The target is the beta subunit of integration host factor, a bacterial DNA-bending protein, here from Spirochaetota. Its site is a largely helical surface with an adjoining loop and strand, mixing hydrophobic side chains with charged ones.

Target sequence: MTLNSLIDKIYQRLFERIKKHEIRWILNFVIEETRAALCAGEEVKLQNLGTFRLNYRKGKKVRHPATGKIHSPPPHHAVCFIPAGSLKKIVRNYKKI

The starting design is a helical minibinder of 93 residues: DKKLLKKIKKIYKKRLKKFKKKYKKLRKKAKKYKKKGNKKKLKKTYNKMRRLILSLIKSTIKIYKILKKNFKKPSHFRQFFIESILEILRIIA

Folding the sequences together gives this model.
Amino acid sequence: MTLNSLIDKIYQRLFERIKKHEIRWILNFVIEETRAALCAGEEVKLQNLGTFRLNYRKGKKVRHPATGKIHSPPPHHAVCFIPAGSLKKIVRNYKKI
Amino acid sequence: DKKLLKKIKKIYKKRLKKFKKKYKKLRKKAKKYKKKGNKKKLKKTYNKMRRLILSLIKSTIKIYKILKKNFKKPSHFRQFFIESILEILRIIA
């Protein structure tokens, strides 16, 4: 599913009452504010979907077997998605046919 | 900030409730005029529905932008207004 296909589905559900470029503007507001929140270290909880947040990763210290030298990857933040319980229940019943 | 957020949430939830009631009445009228084949009144009803939807969404985003600019922690408002936009879309779908 692409953004364009989502806009088309919403447009059809609204019986063409709202134009596609207006739907795009509304969706872009949600996307842009979600991105801004994550860039500021904030969570975004979307009811029935889940929570987006940053997870801090320090990297495991790894000892080189030949030299004994300790090495670790640089610490960084990663975007993490935590599914809502209602979504988890639906997905558990997924049948690939 | 928490007390102000609580007041804004209460006011806006009342606005969403009024919107939902008014939109449902217009949808019922649109269904009636569609069954009657009254194309003129159907188009007029659809235009009212469109104006109602766009007016609420535009004012919601405008209020959020004002609050975002004027408060130290926009995260207090951001979550509420994202969910508000999505709730409007759920009501009209």

The structures and all effects on binding are computed predictions, not measurements. Each candidate is made by mutating the running best, initially this starting design.

## Candidate 1: binder positions 78 and 82

It seems that arginine 78 to leucine with isoleucine 82 to valine is about neutral for predicted binding, so the starting design stays. In the binder's third helix, Arg78 forms salt bridges with the target's Glu33 and Glu42 and lies against Ala36 and Ala37. Leucine gives these up and rests on the target's Glu33, Thr34 and Val44, while position 82 moves from Glu33 to Val30 and Leu46. The whole binder shifts, and the new nonpolar packing may offset the lost charge pairs.

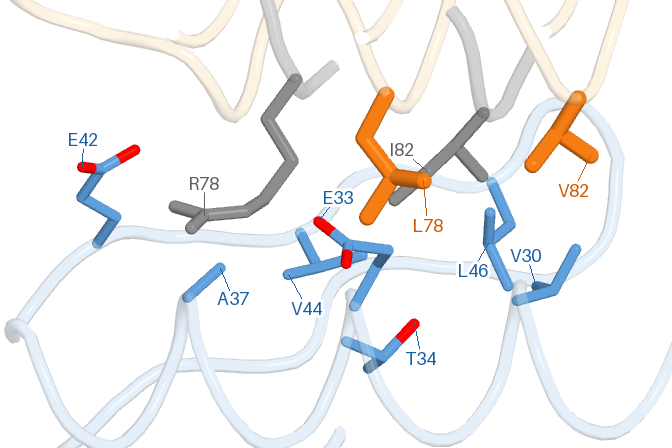
Arginine 78 to leucine and isoleucine 82 to valine, with old side chains gray, new ones orange, and target residues including Val30, Glu33, Glu42 and Val44 blue. Only one of the repeated predictions is pictured each time, with dashes for its possible hydrogen bonds; some don't hold up in repeat predictions, and the text doesn't count them.

## Candidate 2: binder position 78

The arginine 78 to glutamine variant is predicted to perform far worse than the running best. Glutamine hydrogen-bonds to the target's Glu33 and touches Ala37, but both salt bridges are gone. A neutral amide is probably a poor partner for this acidic patch, and it brings little compensating hydrophobic surface.

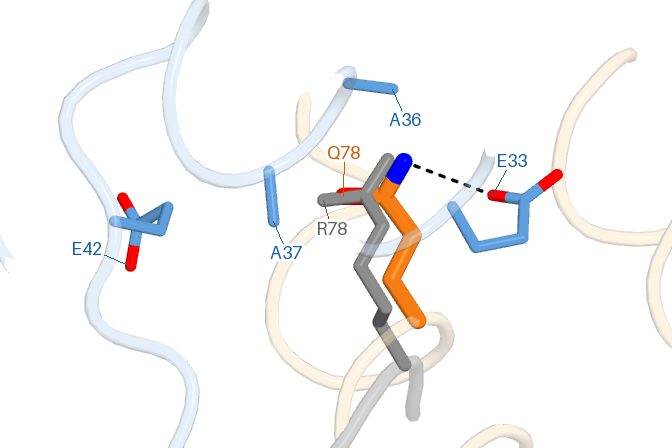
Arginine 78 to glutamine, with the target's Glu33, Ala36, Ala37 and Glu42.

## Candidate 3: binder position 54

Per the model, leucine 54 to phenylalanine probably lowers affinity. From the binder's second helix, Leu54 touches both Ile18 and Glu22 of the target. Phenylalanine keeps only Glu22, so it may be trading a hydrophobic partner for a nonpolar ring beside a carboxylate.

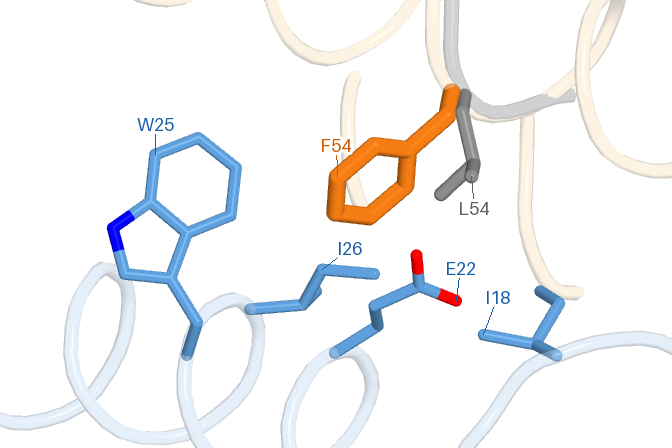
Leucine 54 to phenylalanine, with the target's Ile18, Glu22, Trp25 and Ile26.

## Candidate 4: binder positions 54 and 83

Combining leucine 54 to phenylalanine with glutamate 83 to glutamine gives a worse predicted binder than the running best. The ring now reaches the target's Trp25 as well as Glu22, but still misses Ile18. Position 83 switches its hydrogen bond from the backbone of the target's Gln47 to that of Lys45, and the binder's Arg50 loses its bond to the backbone of target Arg17. Reaching Trp25 is apparently not enough in this combination.

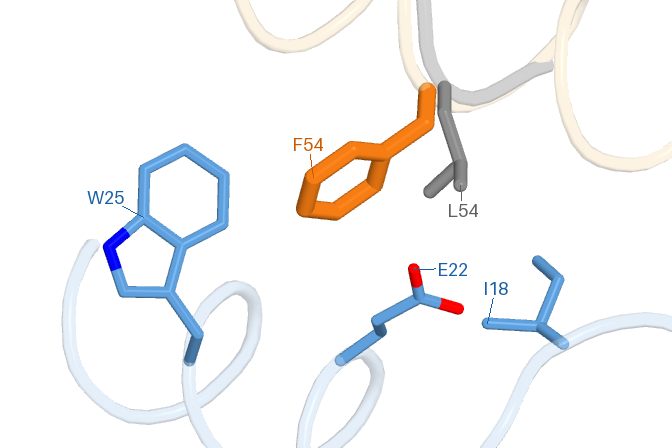
Leucine 54 to phenylalanine, with the target's Ile18, Glu22 and Trp25.

## Candidate 5: binder positions 78 and 89

Arginine 78 to alanine with leucine 89 to phenylalanine is flagged for a possible loss of affinity in the prediction. Alanine has no lasting contact with the target, while Phe89, farther along the third helix, meets the target's Ile26 just as leucine does. The stripped contacts at 78 are the likelier cause, though the pairing leaves that open.

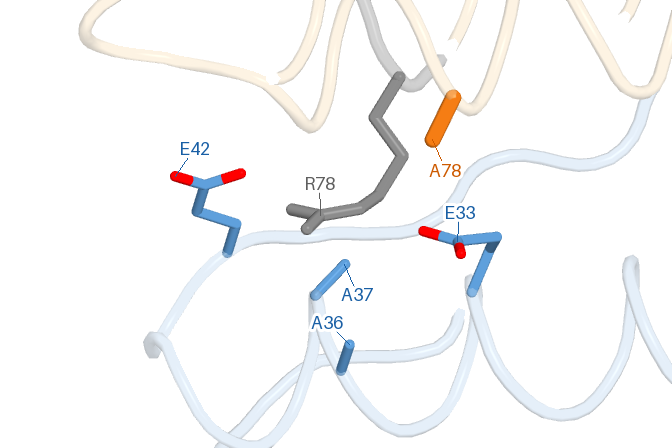
Arginine 78 to alanine, with the target's Glu33, Ala36, Ala37 and Glu42.

## Candidate 6: binder position 75

Serine 75 to histidine shows essentially no change in computed affinity and is not kept. Both side chains sit against the target's Glu42. The imidazole finds no additional partner, which suggests that there is room here but little reward for filling it.

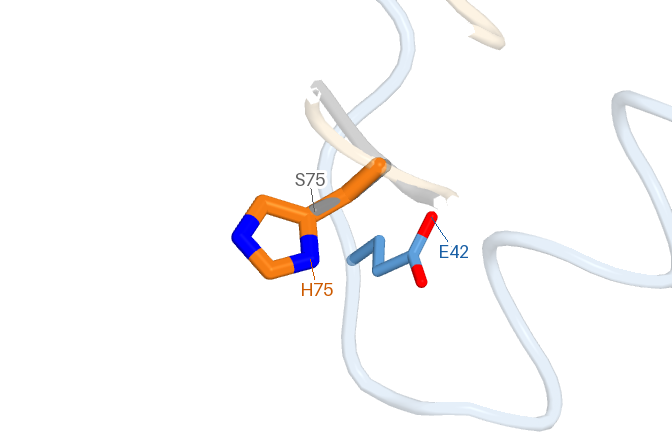
Serine 75 to histidine, beside the target's Glu42.

## Candidate 7: binder position 68

Lysine 68 to tyrosine appears unfavorable to predicted binding. Lys68, late in the second helix, forms a salt bridge with the target's Glu33, the same carboxylate that binder Arg78 engages. Tyrosine makes no stable contact in its place, so the missing charge pair plausibly explains the loss.

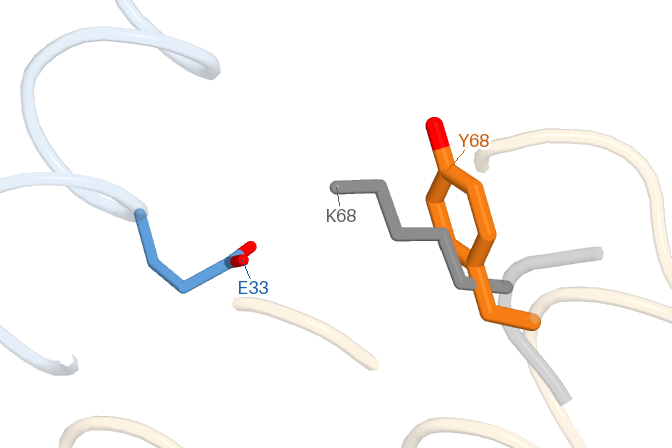
Lysine 68 to tyrosine, with the target's Glu33.

## Candidate 8: binder positions 54 and 61

The variant with leucine 54 to tyrosine and isoleucine 61 to methionine is predicted to outperform the running best, and both mutations are carried forward. Tyr54 exchanges the target's Ile18 for Trp25 and retains Glu22. Met61 lies against the target's Trp25 and Phe29, as isoleucine does. The binder's Ile82 and Ile85 pick up target Val30 and Ile26, respectively, while its Arg50 loses the salt bridge to Glu22 and its Lys58 leaves Trp25.

Tyrosine's hydroxyl may suit the polar surroundings better than phenylalanine's bare ring, and flexible methionine often fits well against aromatics. This candidate cannot divide the credit between them.

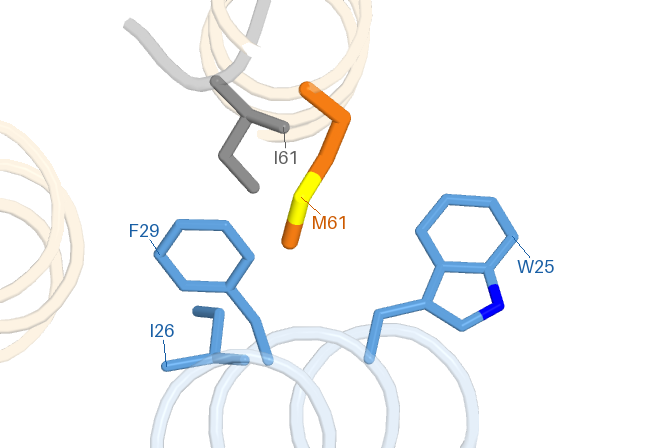
Isoleucine 61 to methionine, with the target's Trp25, Ile26 and Phe29.

## Candidate 9: binder positions 78 and 79

Per the model, arginine 78 to valine with glutamine 79 to glutamate probably lowers affinity sharply. In the running best, Arg78 holds its salt bridges and a hydrogen bond to the backbone of target Glu33, while Gln79 lies along target Lys45 and bonds to its backbone. The mutant has no reliable placement, so its contacts cannot be read. Removing a positive charge and adding a negative one near an acidic patch is a plausible cause.

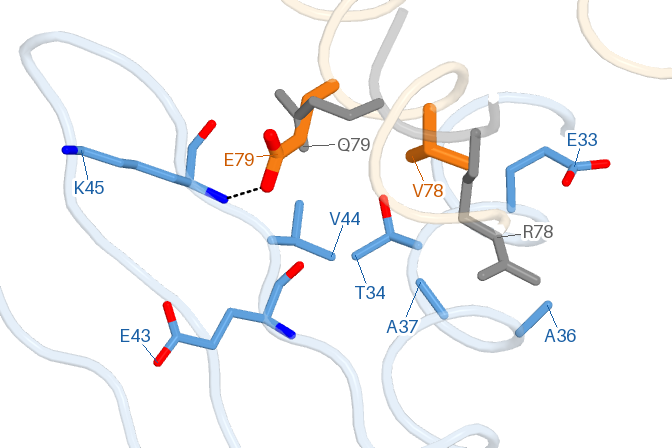
Arginine 78 to valine and glutamine 79 to glutamate, with target residues including Glu33, Ala37, Val44 and Lys45.

## Candidate 10: binder position 64

Tyrosine 64 to alanine makes a far worse predicted binder than the running best. Tyr64, in the second helix, lies against the target's Phe29 and Glu33 and hydrogen-bonds to the latter. With alanine, the binder no longer settles convincingly on the target. Tyrosine seems to matter because it serves an aromatic neighbor and an acidic one at once.

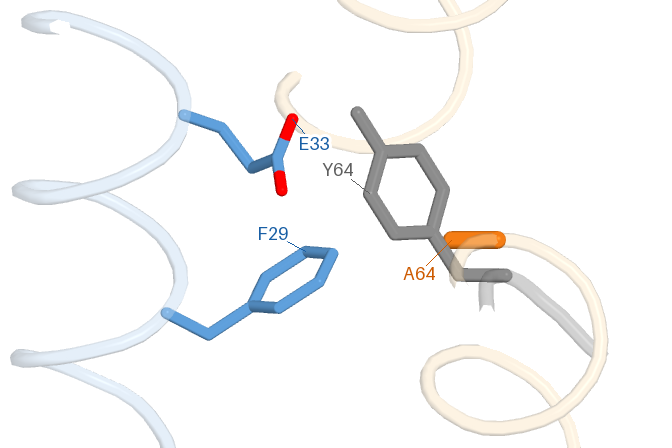
Tyrosine 64 to alanine, with the target's Phe29 and Glu33.

## Candidate 11: binder positions 62 and 75

Lysine 62 to arginine with serine 75 to alanine is flagged for a possible gain in predicted affinity, and the pair becomes part of the running best. Neither residue at 62 engages the target consistently, and Ala75 touches target Glu42 as serine does. Elsewhere, the binder's Ile53 gains contact with target Arg17. Alanine may stabilize the third helix, but the contacts do not really explain the gain or assign it to either mutation.

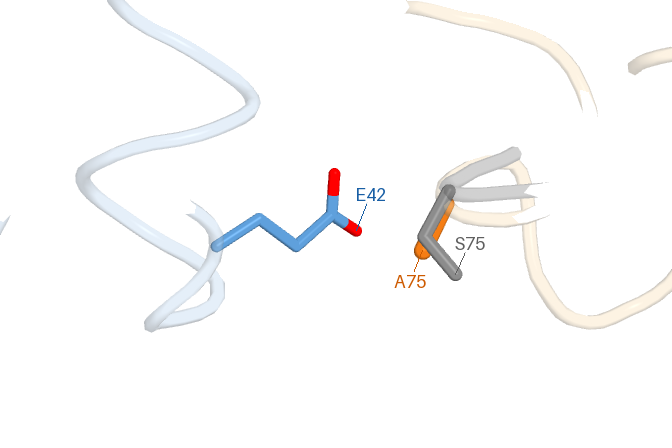
Serine 75 to alanine, beside the target's Glu42.

## Candidate 12: binder positions 54 and 82

Tyrosine 54 to leucine with isoleucine 82 to leucine comes out as a loss in computed affinity. Leu54 regains the target's Ile18 but leaves Trp25, and Leu82 keeps target Val30 and Glu33 but loses Val44. The binder's Arg50 recovers its salt bridge to target Glu22 and its backbone hydrogen bond to Arg17, although it and binder Ile53 stop packing against Arg17. The restored polar contacts apparently do not make up for the altered packing, and either mutation could be responsible.

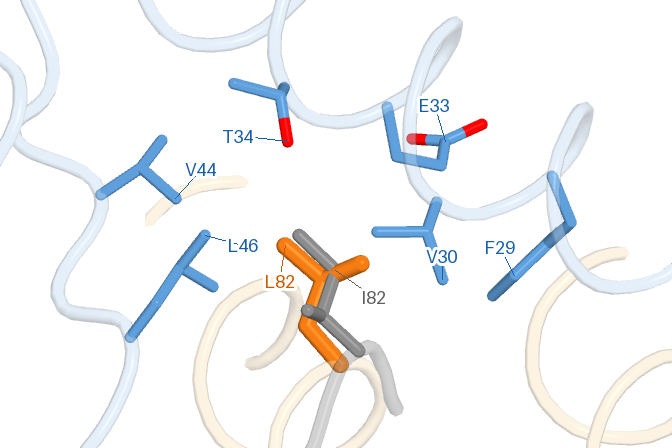
Isoleucine 82 to leucine, with target residues including Val30, Glu33 and Val44.

## Candidate 13: binder positions 61 and 81

It seems that methionine 61 to leucine with phenylalanine 81 to tryptophan is unfavorable to predicted binding. Leu61 still meets the target's Trp25 and Phe29, and Trp81, in the third helix, still meets Phe29. The binder's Ile57 gains target Ile18, while its Ile53 loses Arg17. A poorer fit around Phe29 is possible, but these contacts give no clear explanation.

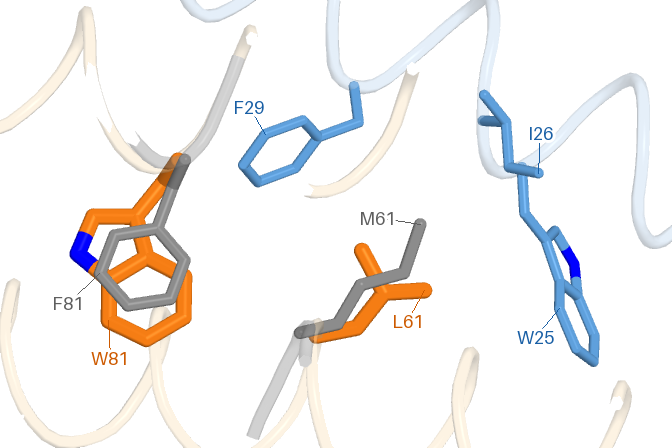
Methionine 61 to leucine and phenylalanine 81 to tryptophan, with the target's Trp25, Ile26 and Phe29.

## Candidate 14: binder position 54

The tyrosine 54 to isoleucine variant is expected to perform worse against the target than the running best. Isoleucine touches only the target's Glu22, without reaching Trp25. The binder's Arg50 regains its salt bridge to Glu22, but its Ile53 and Ile82 lose target Arg17 and Val30, respectively. This single mutation shows that tyrosine is favored over isoleucine here, perhaps because a long ring with a polar tip better fits the space between Glu22 and Trp25.

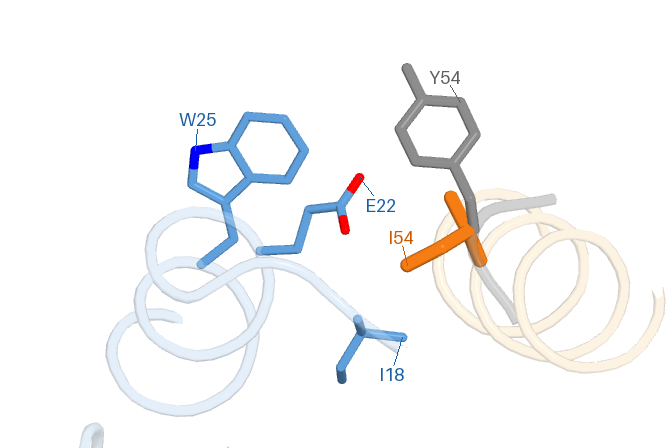
Tyrosine 54 to isoleucine, with the target's Ile18, Glu22 and Trp25.

## Candidate 15: binder position 35

Per the model, lysine 35 to arginine probably leaves affinity about the same, and the running best stands. The position is in the binder's first helix, where neither side chain holds any contact with the target. Little effect is what one would expect from conserving a charge away from the interface.

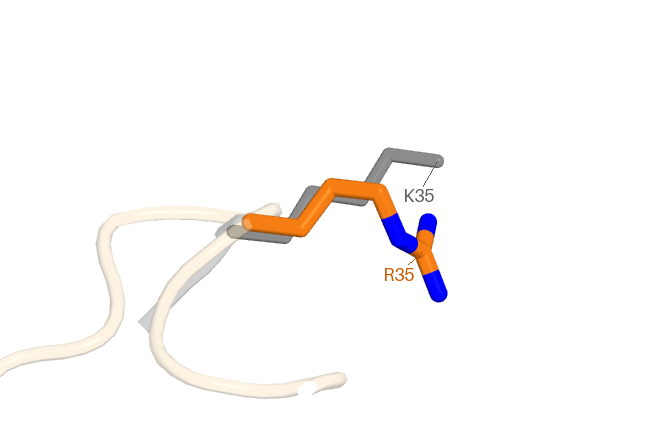
Lysine 35 to arginine, with no target residue near enough to be drawn.

## Candidate 16: binder position 67

Leucine 67 to asparagine gives a better predicted binder than the running best and is carried forward. Neither residue makes a persistent target contact from this spot in the second helix. Farther off, the binder's Arg50 gains a hydrogen bond to the backbone of target Glu16, its Ile92 reaches target Ile18, and its Tyr23 loses a hydrogen bond to target Arg17. The effect looks indirect, perhaps a small adjustment in how the helices sit.

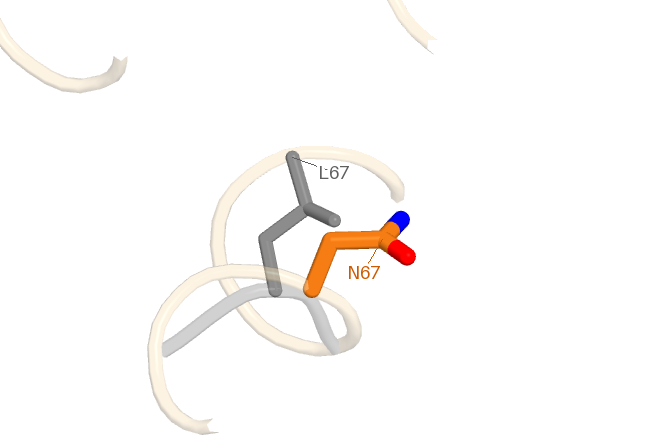
Leucine 67 to asparagine, with no target residue close enough to show.

## Candidate 17: binder positions 53 and 89

Isoleucine 53 to alanine with leucine 89 to tyrosine is flagged for a large predicted loss of affinity. In the running best, Ile53 rests against the target's Arg17 and Ile18, and Leu89 against its Ile10 and Ile26. No dependable binding arrangement emerges for the mutant. Alanine may leave a cavity, and tyrosine may force bulk and a hydroxyl into a hydrophobic patch, but the two effects cannot be separated.

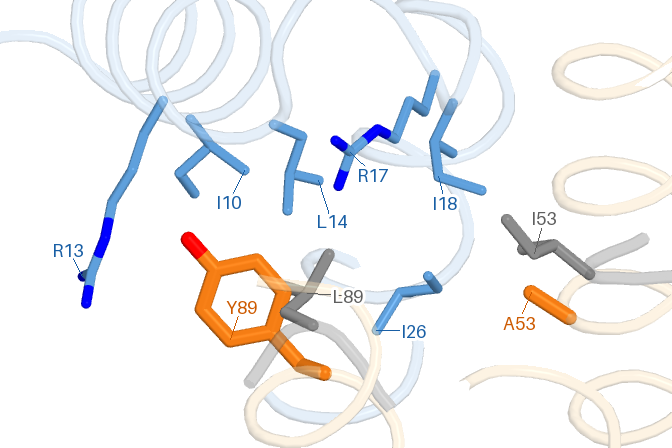
Leucine 89 to tyrosine and isoleucine 53 to alanine, with target residues including Ile10, Arg17, Ile18 and Ile26.

## The overall best design

The overall best is candidate 16, which has a confidently modelled interface and is predicted to bind far better than the starting design. It carries leucine 54 to tyrosine, isoleucine 61 to methionine, lysine 62 to arginine, leucine 67 to asparagine and serine 75 to alanine.

Final sequence: DKKLLKKIKKIYKKRLKKFKKKYKKLRKKAKKYKKKGNKKKLKKTYNKMRRLIYSLIKSTMRIYKINKKNFKKPAHFRQFFIESILEILRIIA

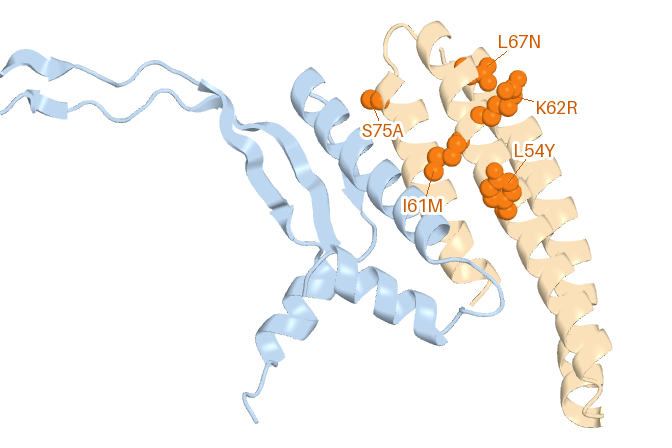
The whole final complex, with the target pale blue, the binder pale orange and the side chains that differ from the start as orange spheres.

## What this target wants

The predictions favor a binder that surrounds the target's Glu33 with complementary side chains: Tyr64 for a hydrogen bond and packing against target Phe29, Lys68 for a salt bridge, and Arg78 to pair with both Glu33 and Glu42. Single replacements at each of these binder positions weaken predicted binding. Leucine at 78 only breaks even, together with Val82 and a shifted binder.

Beside this polar cluster, the predictions favor a hydrophobic face. Binder Ile53, Ile57, Met61, Ile82, Ile85, Leu86, Leu89 and Ile92 cover the target's Ile10, Leu14, Ile18, Trp25, Ile26, Phe29, Val30 and Val44, though not all of them are tested. At binder position 54, the favored choice is tyrosine, adopted together with Met61. In the final model it rests on target Glu22, and its earlier contact with Trp25 is no longer evident. Position 75 accepts several side chains, and positions off the interface, such as 67, can help indirectly.

The changes to avoid, on these predictions, are truncating Tyr64, removing the positive charges at 68 or 78 without compensating packing, and putting phenylalanine or isoleucine at 54. Larger aromatics at 81 and 89, alanine at 53 and glutamate at 79 also deserve caution, although each appears only as part of an unfavorable pair.